# Mutating a minibinder against a YolD-like protein

The target is a YolD-like family protein from Schinkia azotoformans.

Target sequence: MIKDRGTKKWVAMMLPEHVGMVKQSWKDAEKLPKPILDEQALEEIERSILEANETKSELIITYWENGAFKNIIGHVHSIITHQKAIRIEDKFEMRHTVKFSDIIDIRLN

Starting binder: SPEENERIIRRLEAEARRIFRQQGLNATYDYMVRQHRQQPRSIKPEMGRRFYRLLERLQREAQ

Predicted complex (target, then binder):
Amino acid sequence: MIKDRGTKKWVAMMLPEHVGMVKQSWKDAEKLPKPILDEQALEEIERSILEANETKSELIITYWENGAFKNIIGHVHSIITHQKAIRIEDKFEMRHTVKFSDIIDIRLN
Amino acid sequence: SPEENERIIRRLEAEARRIFRQQGLNATYDYMVRQHRQQPRSIKPEMGRRFYRLLERLQREAQ
């Protein structure tokens, strides 16, 4: 586990237990395969998105992009149902569109 | 002016890199958020883009 001297919000090296990967192994490989989440994990992600959207809660989202895992800290700006995606606004007021299928984990901040 | 904005952004990016080397990624993120919040509206979009890109690079370097 990484212990930082500021906040724990931007810990790029942590993976949720349901992904089944150890931190140091994906850290060394820039082209990691996209994890396959089971149905229960996908349902939990969907519930978390809907709850955070309703409560305007800040999220820490881990997602896969081009062989790497990335984090975004922000709130749900909108849910784009026809693209099966969400738009997240981060602390820099930037908006990011992330497909549901690319999300690996969501945690309330 | 665009030239002044670029100078400000480059200065803050250099400081962010120093903080990263000394204190790590989370301290850098906190610095970036604080600095972005303090900026005039005119510079915020470009600074936000630059900070996000720098943060992505530092994240890969950290781990």

All structures and outcomes here are computed, not measured, with each mutation's effect inferred from how a structure prediction model scores the interface.

1. What does H36F do in the binder's second helix? It is predicted to stabilize the complex and becomes the running best. Like the histidine, F36 rests against target F92 and E93, while binder Y52 loses touch with target M94. A less polar ring may make a better neighbor for the hydrophobic F92.

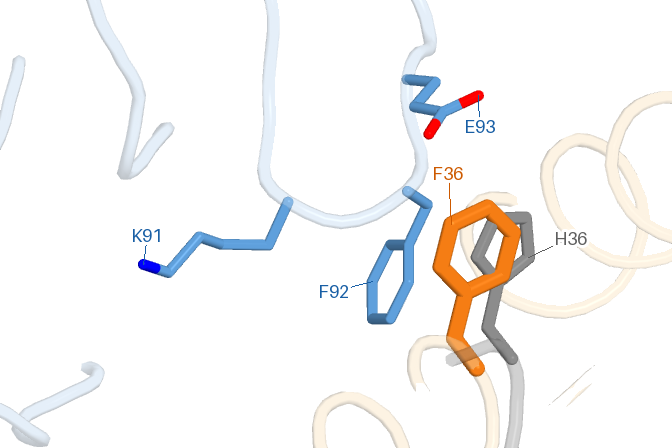
H36F beside target K91, F92 and E93, with the old side chain gray, the new one orange and target residues blue. The close-ups each come from a single predicted structure, whose polar contacts are dashed; the text follows the consensus of the predictions, so the two can differ.

2. How does the binder respond to I8T, N26D and E61Q? The score hardly moves, so none is kept. In helix 2, N26 hydrogen-bonds to the backbone of target W10, whereas D26 lies against target K9. Binder Y29 and L55 also leave W10, suggesting that this tryptophan is dispensable. Positions 8 and 61 make no lasting contact.

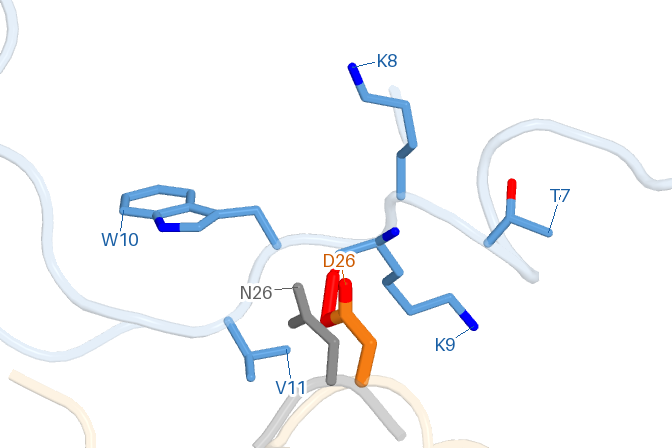
N26D near target K9 and W10.

3. What if I8T is paired with Y29H in helix 2? Predicted affinity increases, and both are carried forward. Y29 touches target W10, I73 and F92, but the smaller H29 keeps only I73. Binder N26 loses its hydrogen bond to W10, binder Q59 reaches target N71, and position 8 stays off the interface. These contacts do not clearly explain the gain.

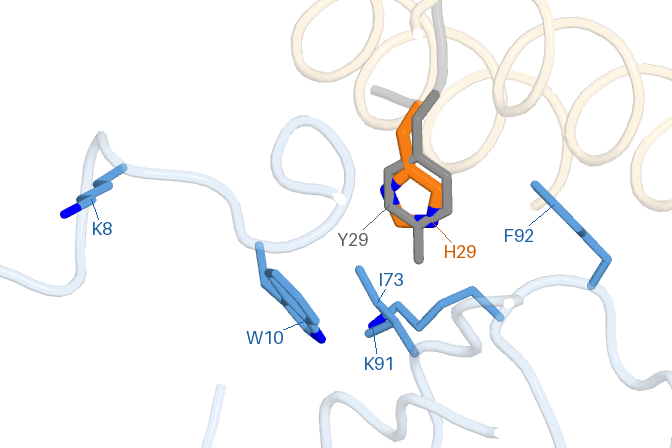
Y29H with target W10, I73 and F92.

4. What comes of Y52R in helix 3? Predicted binding is essentially unchanged, and the running best stands. Arginine keeps the tyrosine's contact with target H96, adds one with I72 and donates a hydrogen bond to the backbone of N71. Binder H29 also meets target W10, but the extra contacts bring no evident benefit.

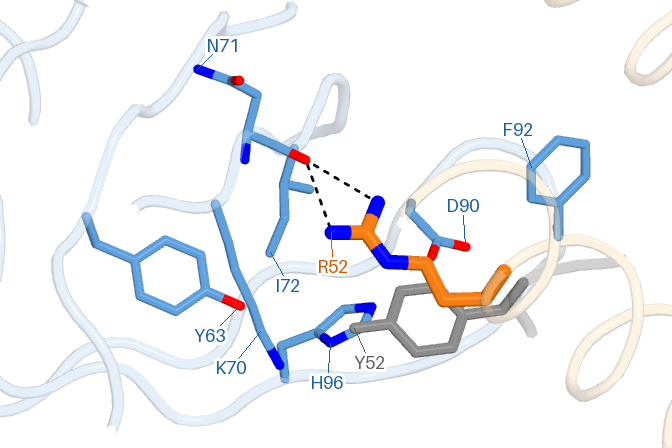
Y52R among target N71, I72 and H96.

5. How do K44R, Y52F and Q63N fare together? This mutant is inferior by the score and is set aside. In helix 3, R44 forms a salt bridge with target E93, which the lysine only grazes, and F52 retains the contact with target H96. The binder's terminal residue moves from target M14 to M13. No obvious cause emerges, but a new salt bridge clearly does not guarantee a better score.

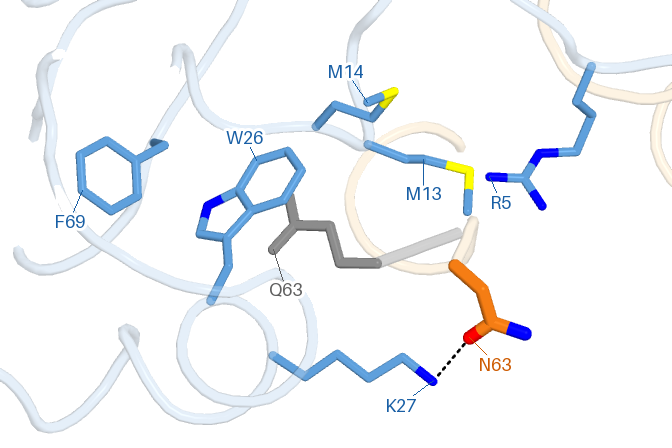
Q63N near target M13 and M14.

6. What happens when Y52R is combined with T28A and L55Y? Predicted binding is stronger, and the running best takes all three. The binder shifts, with R52 hydrogen-bonding to the backbone of target N71 and resting on H96. In helix 3, L55 only brushes target F92, while Y55 lightly touches N71, I73 and F92. Position 28 makes no steady contact. Binder H29 gains target F92, and binder E56 and Q59 settle against target K70. Since Y52R alone changes little, the gain probably needs at least one of its companions.

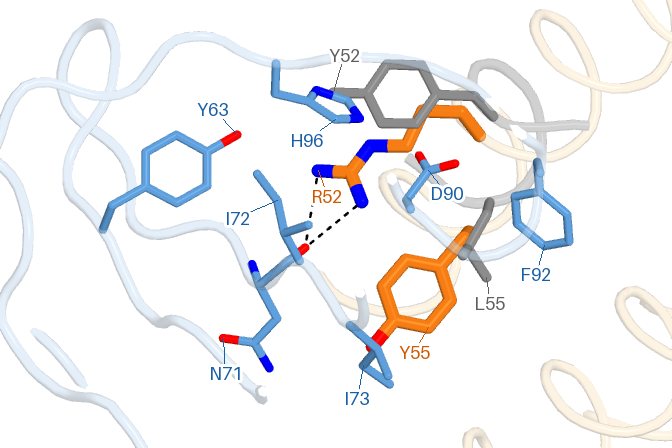
Y52R and L55Y facing target N71, I73, F92 and H96.

7. Where do R49A, R52N and R60Y, all in helix 3, lead? Predicted affinity decreases sharply, and they are discarded. A49 still touches target M94, and Y60 newly meets target A68. The shorter N52 gives up the backbone of target N71 and instead hydrogen-bonds to D90 and H96. The binder moves, and its Q59 leaves target K70. The new bonds may be a poor trade for the old placement.

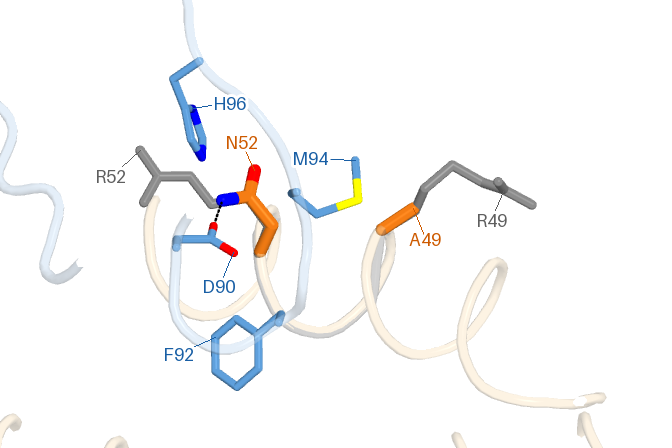
R52N and R49A near target D90, M94 and H96, with the old binder laid onto the new pose.

8. What is the effect of Q59M and R60W near the end of helix 3? The score stays about level, so neither is retained. Methionine keeps the contacts with target K70 and N71 but cannot make glutamine's backbone hydrogen bond. Binder Y55 now hydrogen-bonds to N71, and W60 reaches target A68, perhaps offsetting that loss.

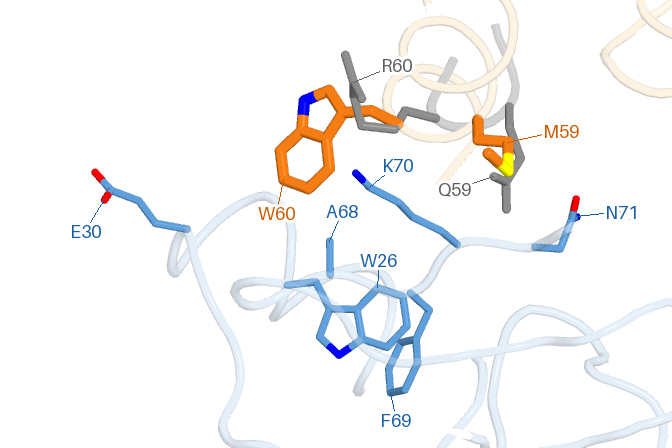
Q59M and R60W beside target A68, K70 and N71.

9. How does a mutant with H29Y, R52H and Y55L compare? It is predicted to destabilize the complex and is dropped. Y29 touches target I73 and F92, as H29 does. H52 keeps target H96 but loses the hydrogen bond to N71. In a shifted pose, binder L55 and N26 meet target W10, and binder Q59 leaves target K70. Contact with W10 may not make up for a looser hold on K70 and N71.

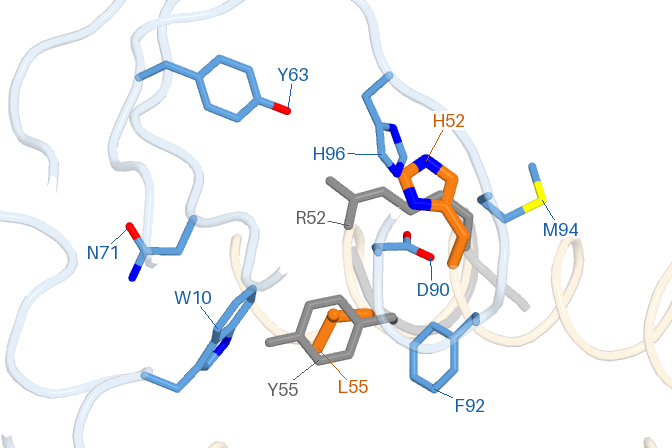
R52H and Y55L with target W10, N71, F92 and H96.

10. What follows from V33P, F36M and R60I? Predicted binding is much weaker, leaving the running best in place. P33 and M36 preserve the contacts spanning target K91 to E93, and position 60 remains out of contact. Binder R52 gains a salt bridge with target D90, but binder E56 loses its own with target K70, which Q59 also leaves. Proline, lacking a backbone NH, may strain helix 2, though its effect is not isolated.

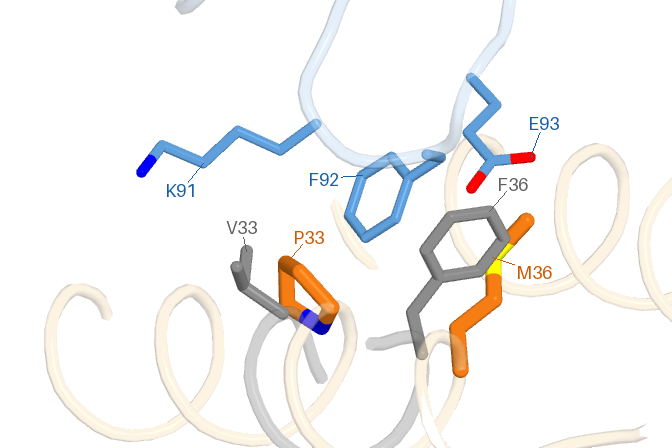
F36M and V33P against target K91, F92 and E93.

11. How do E56A and Q59E play out in helix 3? Predicted affinity decreases, and the pair is not kept. E56 lies against target K70 and forms a salt bridge with it, whereas the small, uncharged A56 has no steady partner. E59 hydrogen-bonds to target N71 but lacks glutamine's backbone bond and its contact with K70. Losing both contacts with that lysine plausibly accounts for the decline.

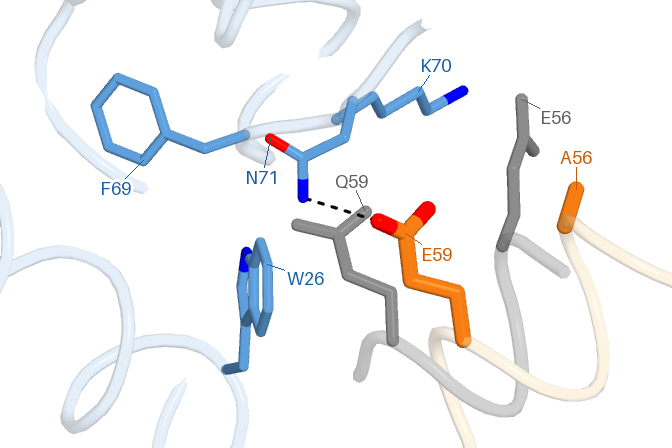
Q59E and E56A near target K70 and N71.

12. What do F36L, G48N and R60L bring? The mutant is far inferior by the score and goes no further. The binder shifts, and position 36 trades target F92 and E93 for M94. In helix 3, G48 only skims target F92 and M94, while N48 contacts M94 and hydrogen-bonds to D90. Binder H29, V33 and R49 lose target I73, K91 and M94, respectively, and L60 has no steady partner. A side chain at 48 may crowd the interface, or the ring at 36 may be missed.

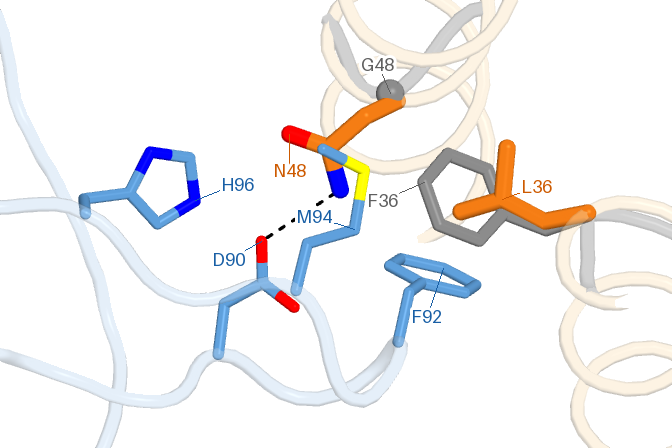
F36L and G48N near target D90, F92 and M94, with the old binder laid onto the new pose.

13. What about R49N with E56N? They are predicted to destabilize the complex, so the running best holds. N49 maintains the contact with target M94, but the shorter, neutral N56 loses target K70 entirely. Binder R52 forms a salt bridge with target D90, apparently without replacing the one lost.

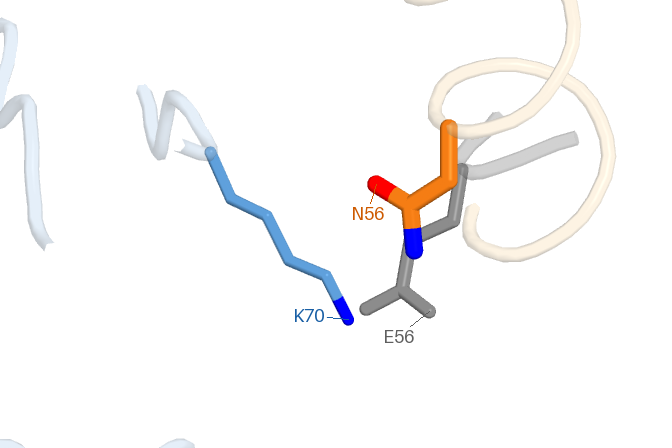
E56N and target K70.

14. What does Q59E do alone? Predicted affinity is about the same, and glutamine stays. E59 keeps the contacts with target K70 and N71, including the backbone hydrogen bond, and adds another bond to N71. This points to E56A as the likely source of the decline in mutant 11.

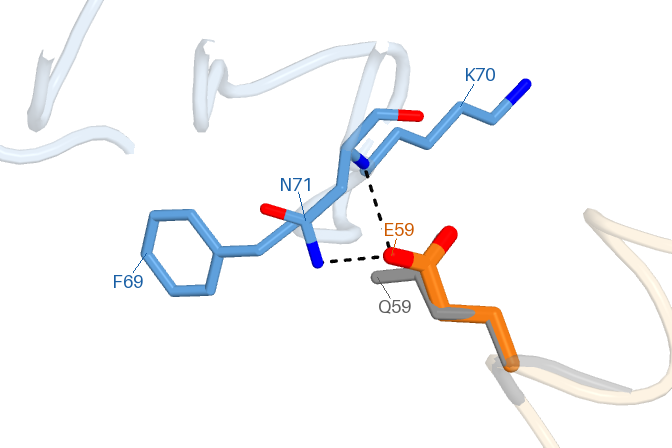
Q59E beside target K70 and N71, with the old binder laid onto the new pose.

15. How does the complex take E15R, H29Y and R52L? Predicted binding is weaker, and none is carried forward. Position 15, in helix 1, stays off the interface, and Y29 adds a contact with target K91. L52 touches target M94 and H96, but its nonpolar side chain cannot hydrogen-bond to N71. Binder E56 and Q59 both lose target K70, which may contribute to the decline.

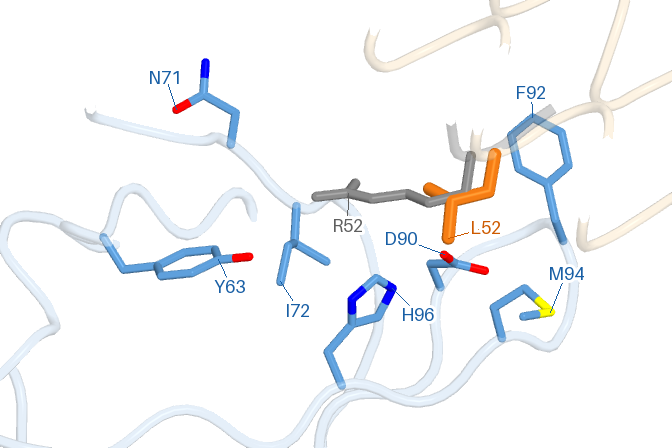
R52L among target N71, M94 and H96.

16. What results from G48I, R52S and E56D in helix 3? The mutant is greatly inferior by the score and is set aside. The model cannot place it reliably, so its contacts are unknown. Isoleucine adds bulk near target F92 and M94, while serine and aspartate shorten the side chains that reach target N71 and K70. Any of these could contribute.

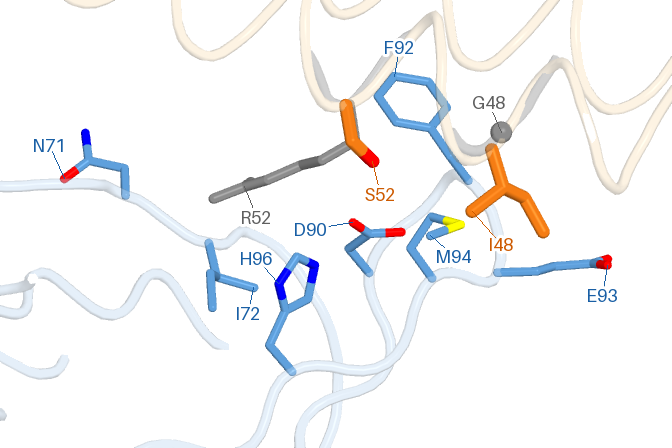
R52S and G48I near target N71, F92 and M94, with the mutant laid onto the earlier design's pose.

The best design overall is mutant 6, carrying I8T, T28A, Y29H, H36F, Y52R and L55Y. Its predicted binding is much stronger than the starting binder's, and its interface is modelled with confidence.

Final binder: SPEENERTIRRLEAEARRIFRQQGLNAAHDYMVRQFRQQPRSIKPEMGRRFRRLYERLQREAQ

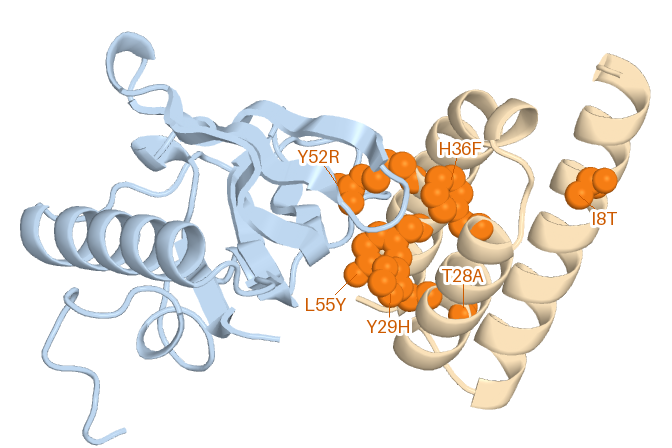
The final complex, with the target pale blue, the binder pale orange and side chains that differ from the start as orange spheres.

The predictions favor a binder that surrounds target F92, in a loop, with largely nonpolar side chains: M32, V33, F36 and F51, joined by H29, which also touches target I73. Phenylalanine at 36 is the only mutation shown to help by itself.

Along the target's strands, the predictions favor long polar side chains from helix 3. Glutamate at 56 pairs with target K70, and glutamine or glutamate at 59 meets K70 and N71. Arginine at 52 spans target N71 and H96, though its gain appears only alongside A28 and Y55.

The changes to avoid are less certain, because they come in combinations: shortening or neutralizing E56, shortening R52, giving G48 a side chain, placing proline at 33 or removing the ring at 36. Contact with target W10 appears optional, and every mutant that gains a bond to target D90 scores lower.